The site on this Micromonosporaceae activator of HSP90 ATPase posed a mixed chemical problem: exposed hydrophobic side chains, which favor burial, lay beside acidic residues and glycine-rich loops, whose polar groups need water or a partner. The binder was a nanobody, numbered sequentially along its chain. All complexes were modeled, and all binding outcomes were predictions from them, not measurements.

Target: MTDEEMTFRELDIVRVFEAPRELLWRAWTDPNQICKWWGPAGMHTPRSSVEIDLRPGGTFRVTMVADADGTEYPSDMRFTRLEEPSLLEFEWDGQRGLGAGKSTITFVDLGDGRTEMTNHYAGYLTDMIQSFMVVGSNQQFDKLGKFLTPGSGRPDR

Starting nanobody: QVQLVESGGGSVQPGGSLRLSCVVSGYSISLGLIGWFRQVPGKGLEWVSGIFVVIDSTYYADSVKGRFTISQDNAKNTVYLQMNSLKPEDTAMYYCAAPDLKTGSRRPRYYWGKGTQVTVSS

Structure prediction before any mutation:
């Protein structure tokens, strides 16, 4: 049996949030905020695990922890492009059965207090890993939406 | 040594059901994403379903959504695939797989079972 072949793929996950771009930018880039929503359902991200050096080539590290048993899933990424408040790009090397990849996050002001966020992924995937990534990303972005909701416990509310 | 052993294959009529089991040894299923795959002779390998055991999150190819259910029994280090409403197109050799979790790999490698045949007669 040969391994399932990774192929280079590009895909978008598009979400609309009831918040201006500046709030989304801070939610992604402030270590005290990103830890409140990062990771799929069933995981949490301790503040102490977050390292953000917000510059091209800077460190972007987080560790997700499974709620059920405390298993740790570290992510070691690096920023590549930053254009506040409209574009955030980071990349990672392949690890833990996952291929190398890059995400380009864009924030487009819709003109009515809402923002369209696109997570553009480019990298090496299998069908299984792609499904895992899409489901996990949407769970994570559901948490982001709840975090941005007034009265959710966001620090600047 | 990592071993995965599938069982539960067989022949059924269209509309029937089968339950596949994948017993894993030498590898804890709670460590990662475990998958079911299938292969029809003369065609490439097709991903069917996956489970991320530690959070019990399940994933399905579009072709099986609503008909197949993946589940796990972590105490027995076993993953299951319940296949309902089977169609002739589901006829294939079914394999379970677990990823090699080595850090830094650019291409994931999988540990594979030998497979179990599912045949849905038209």
């Amino acid at each position: 049996m040969t391994d399932e072949e990774m192929t280079f793929r590009e895909l978008d996950i598009v979400r609309v949030f009831e918040a201006p771009r500046e709030l989304l930018w801070r939610a992604w880039t402030d270590p005290n905020q990103i830890c409140k929503w990062w990771g799929p359902a069933g995981m949490h991200t301790p503040r102490s695990s977050v390292e953000i050096d917000l510059r091209p080539g800077g460190t972007f590290r987080v560790t997700m922890v499974a709620d059920a048993d405390g298993t740790e899933y570290p992510s070691d990424m690096r920023f590549t492009r930053l254009e506040e408040p409209s574009l955030l790009e980071f990349e990672w090397d392949g690890q833990r059965g996952l291929g190398a990849g890059k995400s380009t996050i864009t924030f487009v002001d819709l003109g009515d207090g809402r923002t369209e966020m696109t997570n553009h992924y480019a990298g090496y995937l299998t069908d299984m890993i792609q499904s895992f990534m899409v489901v996990g990303s949407n769970q994570q972005f559901d948490k982001l939406g709840k975090f941005l909701t007034p009265g959710s416990g966001r620090p600047d509310r | 040594q990592v071993q995965l052993v599938e069982s539960g294959g067989g022949s059924v009529q269209p509309g029937g059901s089968l339950r596949l089991s994948c017993v894993v040894s030498g590898y804890s299923i709670s460590l990662g994403l475990i998958g079911w795959f299938r292969q029809v002779p003369g065609k490439g390998l097709e991903w069917v379903s996956g489970i991320f055991v530690v959070i019990d999150s399940t994933y399905y190819a579009d072709s099986v959504k609503g008909r197949f259910t993946i589940s796990q029994d972590n105490a027995k280090n076993t993953v299951y695939l319940q296949m309902n409403s089977l169609k002739p197109e589901d006829t294939a050799m079914y394999y379970c797989a677990a990823p090699d979790l080595k850090t830094g790999s650019r291409r994931p490698r999988y540990y594979w079972g030998k497979g179990t045949q599912v045949t849905v007669s038209s």

Each mutant was compared with the template, the best design up to that point.

L31S+F52D+P108F was much less likely to bind, by the model, and had no reliable placement. In the template, CDR2 Phe52 lay against target Met43, Tyr73 and Phe132, CDR1 Leu31 grazed target Tyr73, and CDR3 Pro108 met target Met6 and Gly97. Burying aspartate among hydrophobic side chains was plausibly costly, though no substitution was isolated.

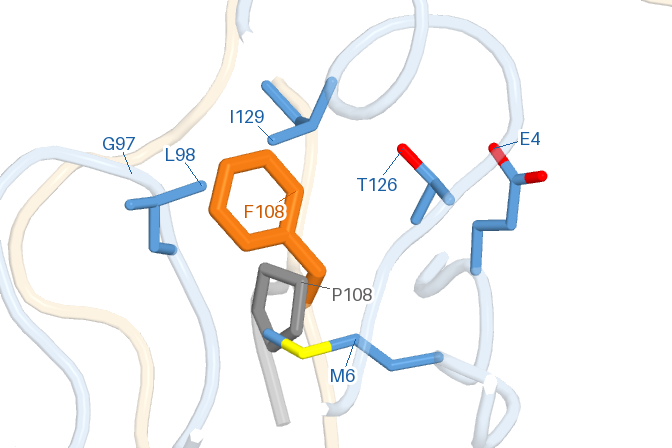
P108F near target Met6 and Gly97, with the old side chain gray, the new one orange and target residues blue. Dashes in these pictures mark polar contacts in a single prediction; the description keeps to bonds found in a majority of the models.

I55D+R106L also sharply lowered the predicted likelihood of binding, leaving the pose uncertain. CDR2 Ile55 had covered target Gly42 and Met43, a loop surface offering a carboxylate little compensation for lost water. CDR3 Arg106 had been peripheral, so Asp55 was the likelier cause.

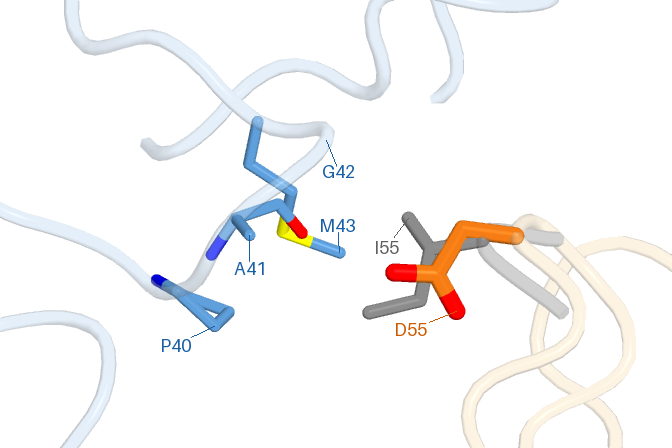
I55D beside target Gly42 and Met43, with the mutant laid onto the earlier design's pose.

V54I+T103E+S105Y was more likely to bind, by the model, and became the template. CDR2 Ile54 kept valine's contacts with target Ala66 and Tyr73. In CDR3, Glu103 settled against target Gln95, Tyr105 remained marginal, and Arg106 gained a backbone hydrogen bond to target Ala100. A closer CDR3 fit may have helped, but credit could not be divided.

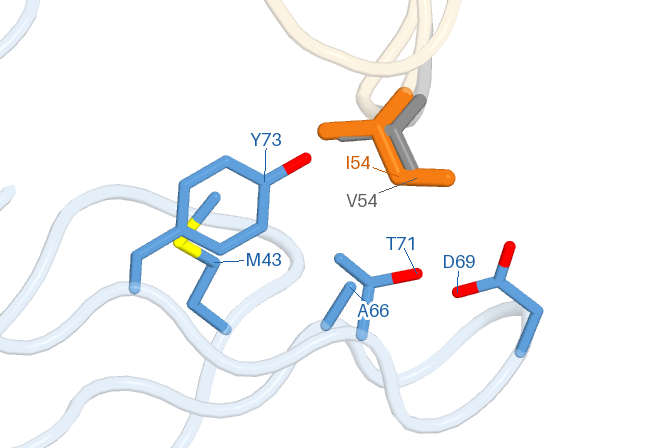
V54I near target Ala66 and Tyr73.

With G35W, predicted binding became far less likely, and no dependable complex emerged. Gly35, in CDR1, had sat just within reach of target Met128. The indole probably found no room beside that helix, or disturbed the nanobody itself.

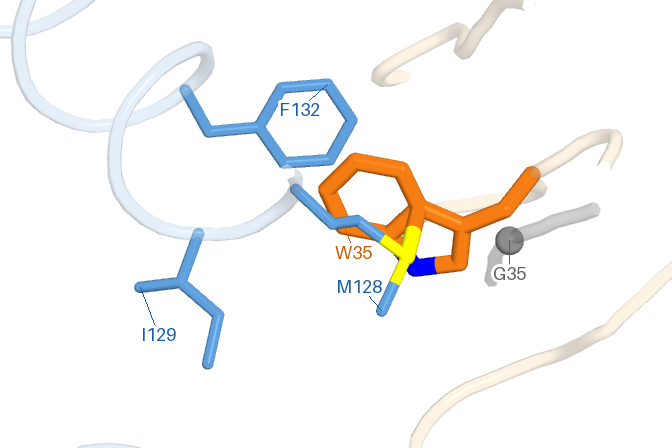
G35W near target Met128, Ile129 and Phe132.

The model rated K102L+G104D more likely to bind, and both CDR3 substitutions were kept. Neither Lys102 nor Leu102 held a steady contact, and Asp104 only brushed target Gln95, whereas Gly104 had made a backbone hydrogen bond with target Gly94. Binder Ile54 reached target Asp69, but binder Ser30, Leu101 and Arg106 lost interactions. These contacts did not explain the gain.

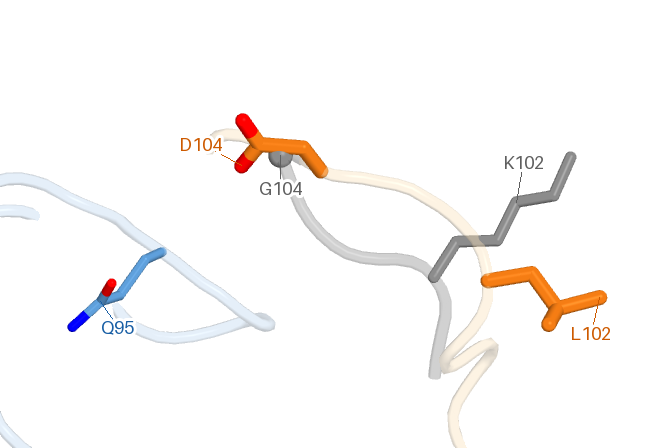
G104D+K102L with target Gln95, the old binder laid onto the new pose.

I54V+R109Y was much less likely to bind in the model. The shorter Val54 kept target Ala66 but released Ala68 and Asp69. In CDR3, Arg109 had formed a salt bridge with target Asp3, which neutral tyrosine did not replace. Either loss could have mattered.

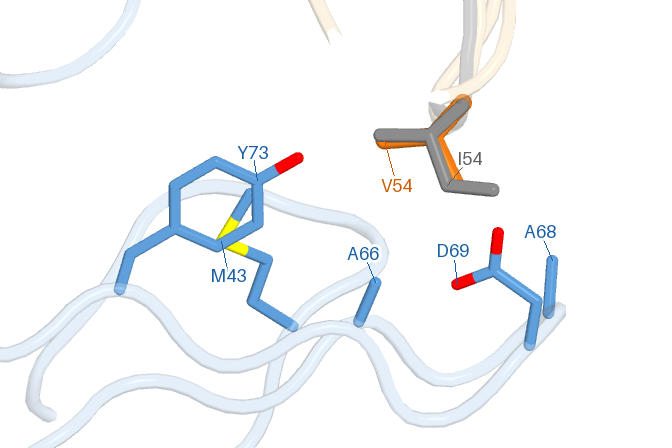
I54V near target Ala66, Ala68 and Asp69.

P99L raised the modeled likelihood of binding and entered the template. CDR3 Pro99 had lacked a steady partner, whereas leucine rested on Ile129 of the target helix. Binder Leu101 also gained target Phe132, and binder Leu102 gained target Thr71 and Tyr73. Replacing the rigid proline apparently both added hydrophobic surface and let neighboring leucines settle.

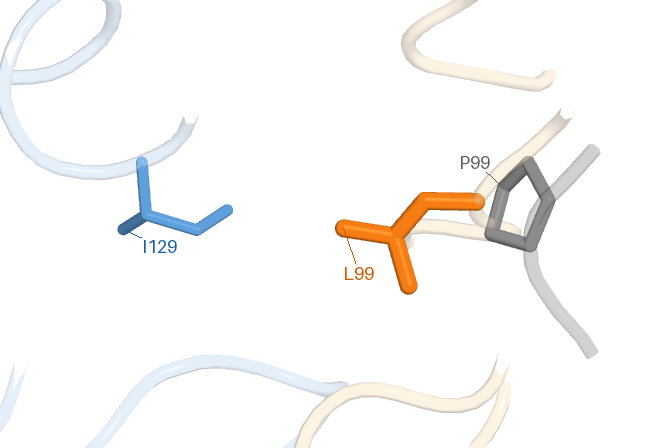
P99L beside target Ile129.

E103T+Y105R left the predicted chance of binding about level, and the template stood. Binder position 103 stayed marginal, and Arg105 kept tyrosine's backbone hydrogen bonds with target Arg96 and Gly97. Main-chain bonding presumably tolerated the different side chain.

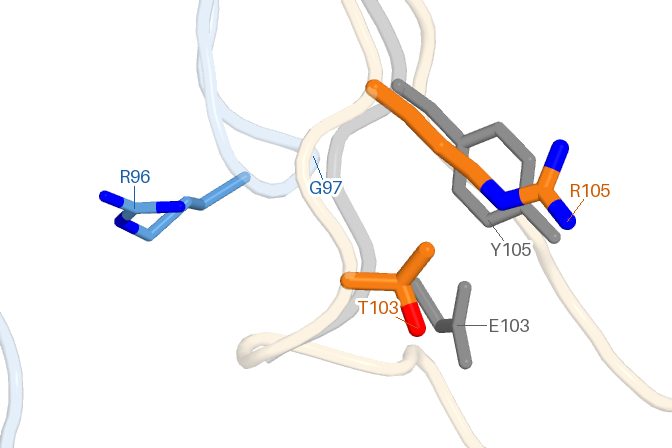
Y105R+E103T beside target Arg96 and Gly97.

For T58I+L101F, the model judged binding far less likely and found no convincing pose. CDR2 Thr58 had only skimmed target Val135, while CDR3 Leu101 had fitted against target Phe132. A rigid ring may have crowded that contact, although T58I could also have contributed.

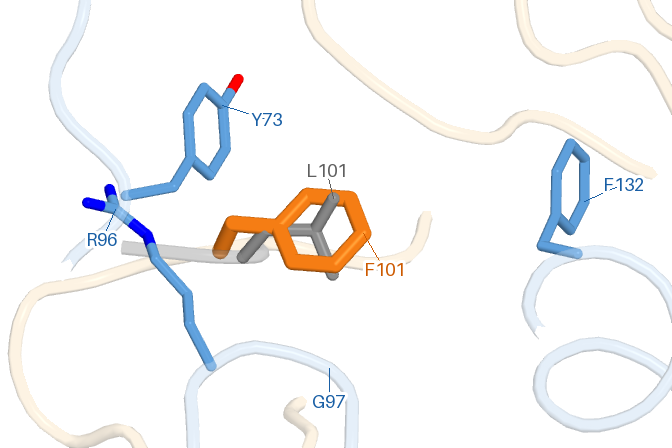
L101F near target Tyr73 and Phe132.

D104G+Y105S was about as likely to bind as the template, by the model, and was not adopted. Neither new residue held a steady contact, so the backbone bonds to target Arg96 and Gly97 disappeared. Binder Arg106 gained a salt bridge with target Asp93, which may have compensated.

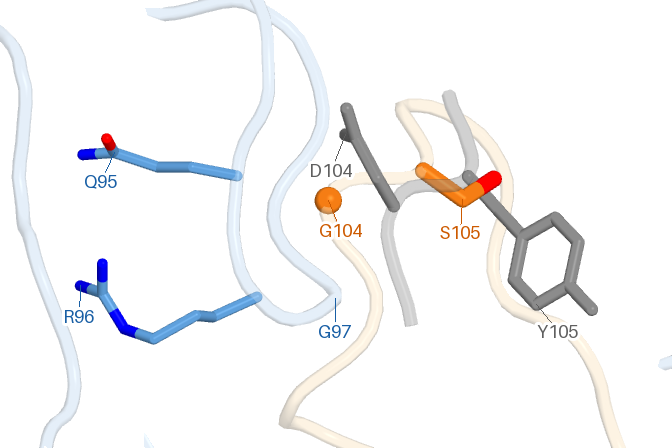
Y105S+D104G near target Gln95, Arg96 and Gly97.

F52N+L102M+D104E made binding much less likely in the model. Small, polar Asn52 lost target Met43 and only grazed Tyr73 and Phe132. Met102 left target Thr71 and Tyr73, and Glu104 found no partner. Binder Leu33 and Ile54 also lost contacts. New contacts from binder Leu31, Leu99 and Leu101 apparently could not offset the loosened hydrophobic cluster.

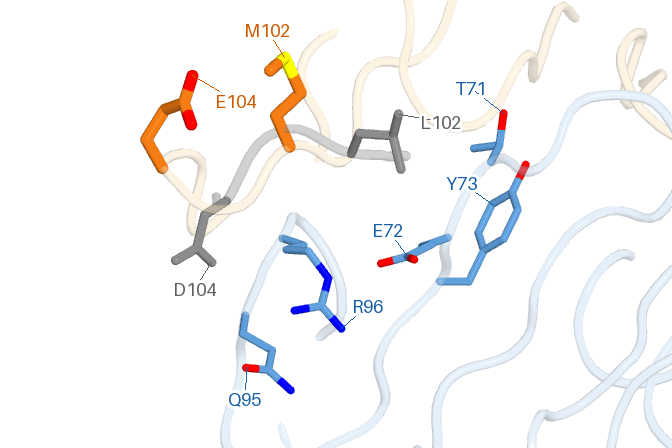
L102M+D104E near target Thr71, Tyr73, Gln95 and Arg96.

F52L+R107N was predicted to be less likely to bind. Leu52 retained target Phe132 but not Met43 or Tyr73, and CDR3 Asn107 lost arginine's contact with target Met6. Binder Ser57 also lost its hydrogen bond to target Gln139. Leucine seemed too small to span the site as phenylalanine had, though R107N confounded the comparison.

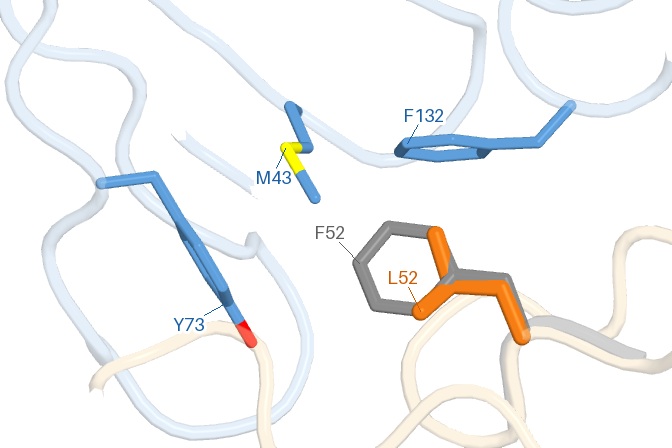
F52L among target Met43, Tyr73 and Phe132.

Y105H+Y110S made no clear difference to the predicted likelihood of binding and was set aside. His105 lost the backbone bonds to target Arg96 and Gly97. CDR3 Tyr110 had contacted target Asp3, Glu4 and Met128 and hydrogen-bonded to Glu4, whereas serine scarcely reached Asp3. Framework Leu45 picked up target Glu4, but the contacts did not fully explain this tolerance.

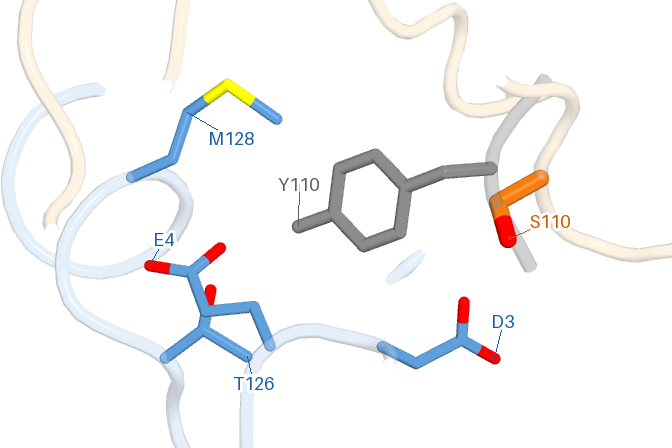
Y110S near target Asp3, Glu4 and Met128.

By the model, S57R+L99R+R106G was far less likely to bind, with no trustworthy placement. CDR2 Ser57 had hydrogen-bonded to target Gln139, Leu99 had covered target Ile129, and Arg106 had been marginal. Long, charged arginines probably suited neither the short polar contact nor the hydrophobic one.

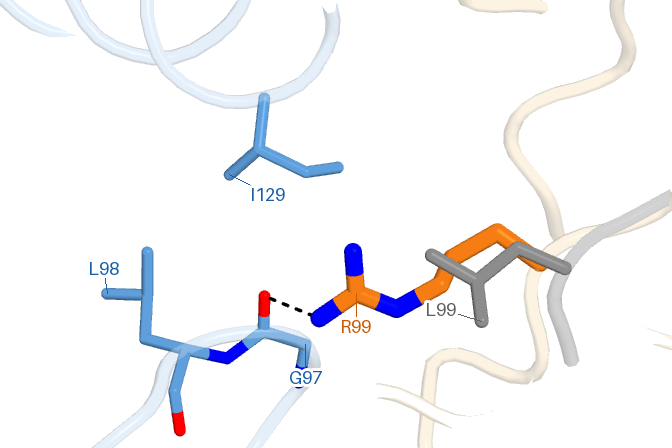
L99R near target Leu98 and Ile129.

I55Q+R107N+P108F greatly reduced the modeled chance of binding. Gln55 exchanged isoleucine's contacts with target Pro40, Gly42 and Met43 for a hydrogen bond to the target Ala41 backbone. Asn107 again lost target Met6, while Phe108 kept Met6 but lost target Gly97, and binder Ser57 released target Gln139. One new hydrogen bond apparently did not repay the lost packing.

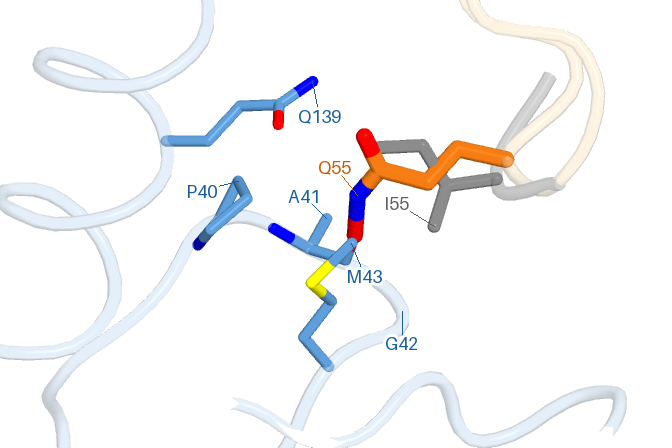
I55Q beside target Pro40, Ala41, Gly42 and Met43.

I54V alone left binding about equally likely in the model, and Ile54 was retained. Valine again kept only target Ala66, suggesting that the contacts with target Ala68 and Asp69 were dispensable. This implicated R109Y in the earlier paired mutant, although that template had still carried Pro99.

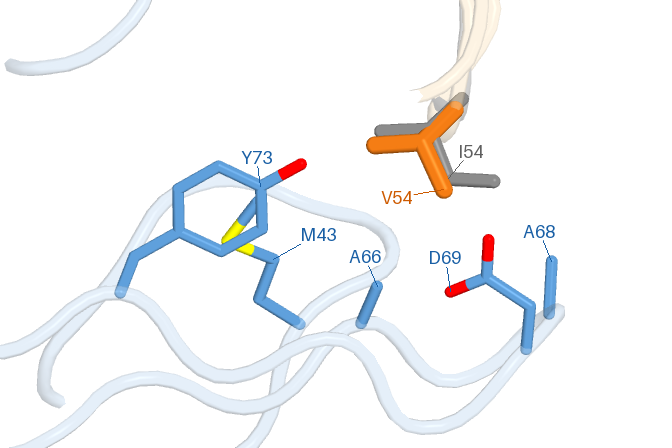
I54V with target Ala66, Ala68 and Asp69.

L33F+F52K+L101R was much less likely to bind, by the model, and its pose was unresolved. All three original residues had touched target Phe132, and CDR1 Leu33 had also met target Met128. Two positive charges and a larger ring plausibly disrupted this shared cluster, though their effects could not be separated.

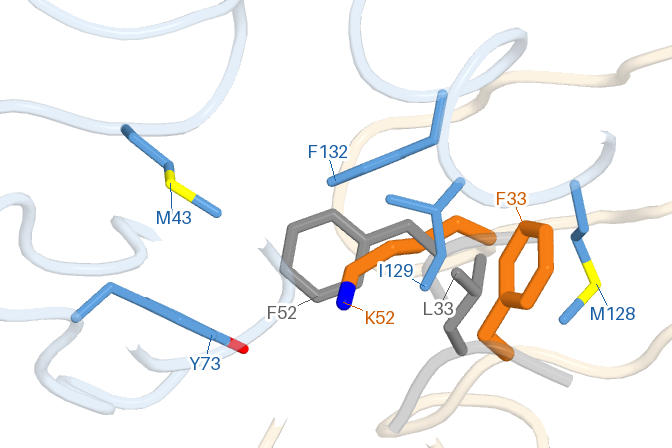
F52K+L33F near target Met43, Tyr73, Met128 and Phe132.

The best design carried V54I+P99L+K102L+T103E+G104D+S105Y. It had a confidently modeled interface and was predicted to be far more likely to bind than the starting nanobody.

Final nanobody: QVQLVESGGGSVQPGGSLRLSCVVSGYSISLGLIGWFRQVPGKGLEWVSGIFVIIDSTYYADSVKGRFTISQDNAKNTVYLQMNSLKPEDTAMYYCAALDLLEDYRRPRYYWGKGTQVTVSS

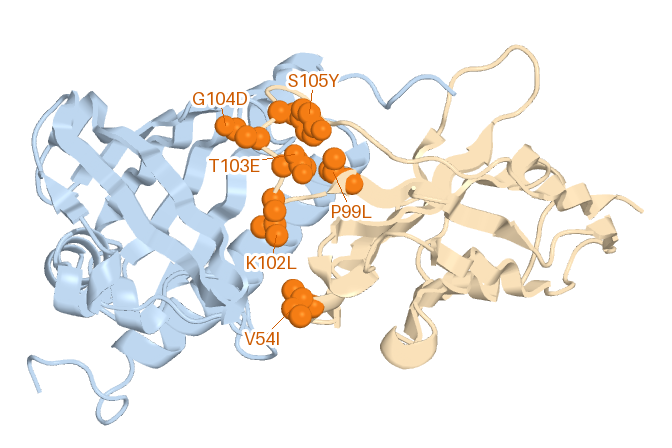
The final complex, with the target pale blue, the binder pale orange and side chains differing from the start as orange spheres.

Overall, the predictions favored close hydrophobic coverage of the target's Met128, Ile129 and Phe132 helix and the neighboring Met43 and Tyr73. On the binder, this meant an aromatic Phe52, leucines at 33, 99, 101 and 102, aliphatic Ile55, and isoleucine or valine at 54. Only Leu99 was isolated as a gain. Binder Trp47 and Tyr59 also lined the helix, and Phe37, Leu45, Tyr95 and Trp112 met the target's N-terminus, but none was varied. At the edges, the model appeared to prefer small, polar Ser57 opposite target Gln139 and, tentatively, binder Arg107, Pro108 and Arg109 near the acidic N-terminus. Binder positions 103 to 105 and 110 tolerated change. The features to avoid were bulk at binder position 35 and, on the evidence of combined substitutions, charged or polar side chains at 52, 55, 99 and 101 and larger rings in place of Leu33 or Leu101.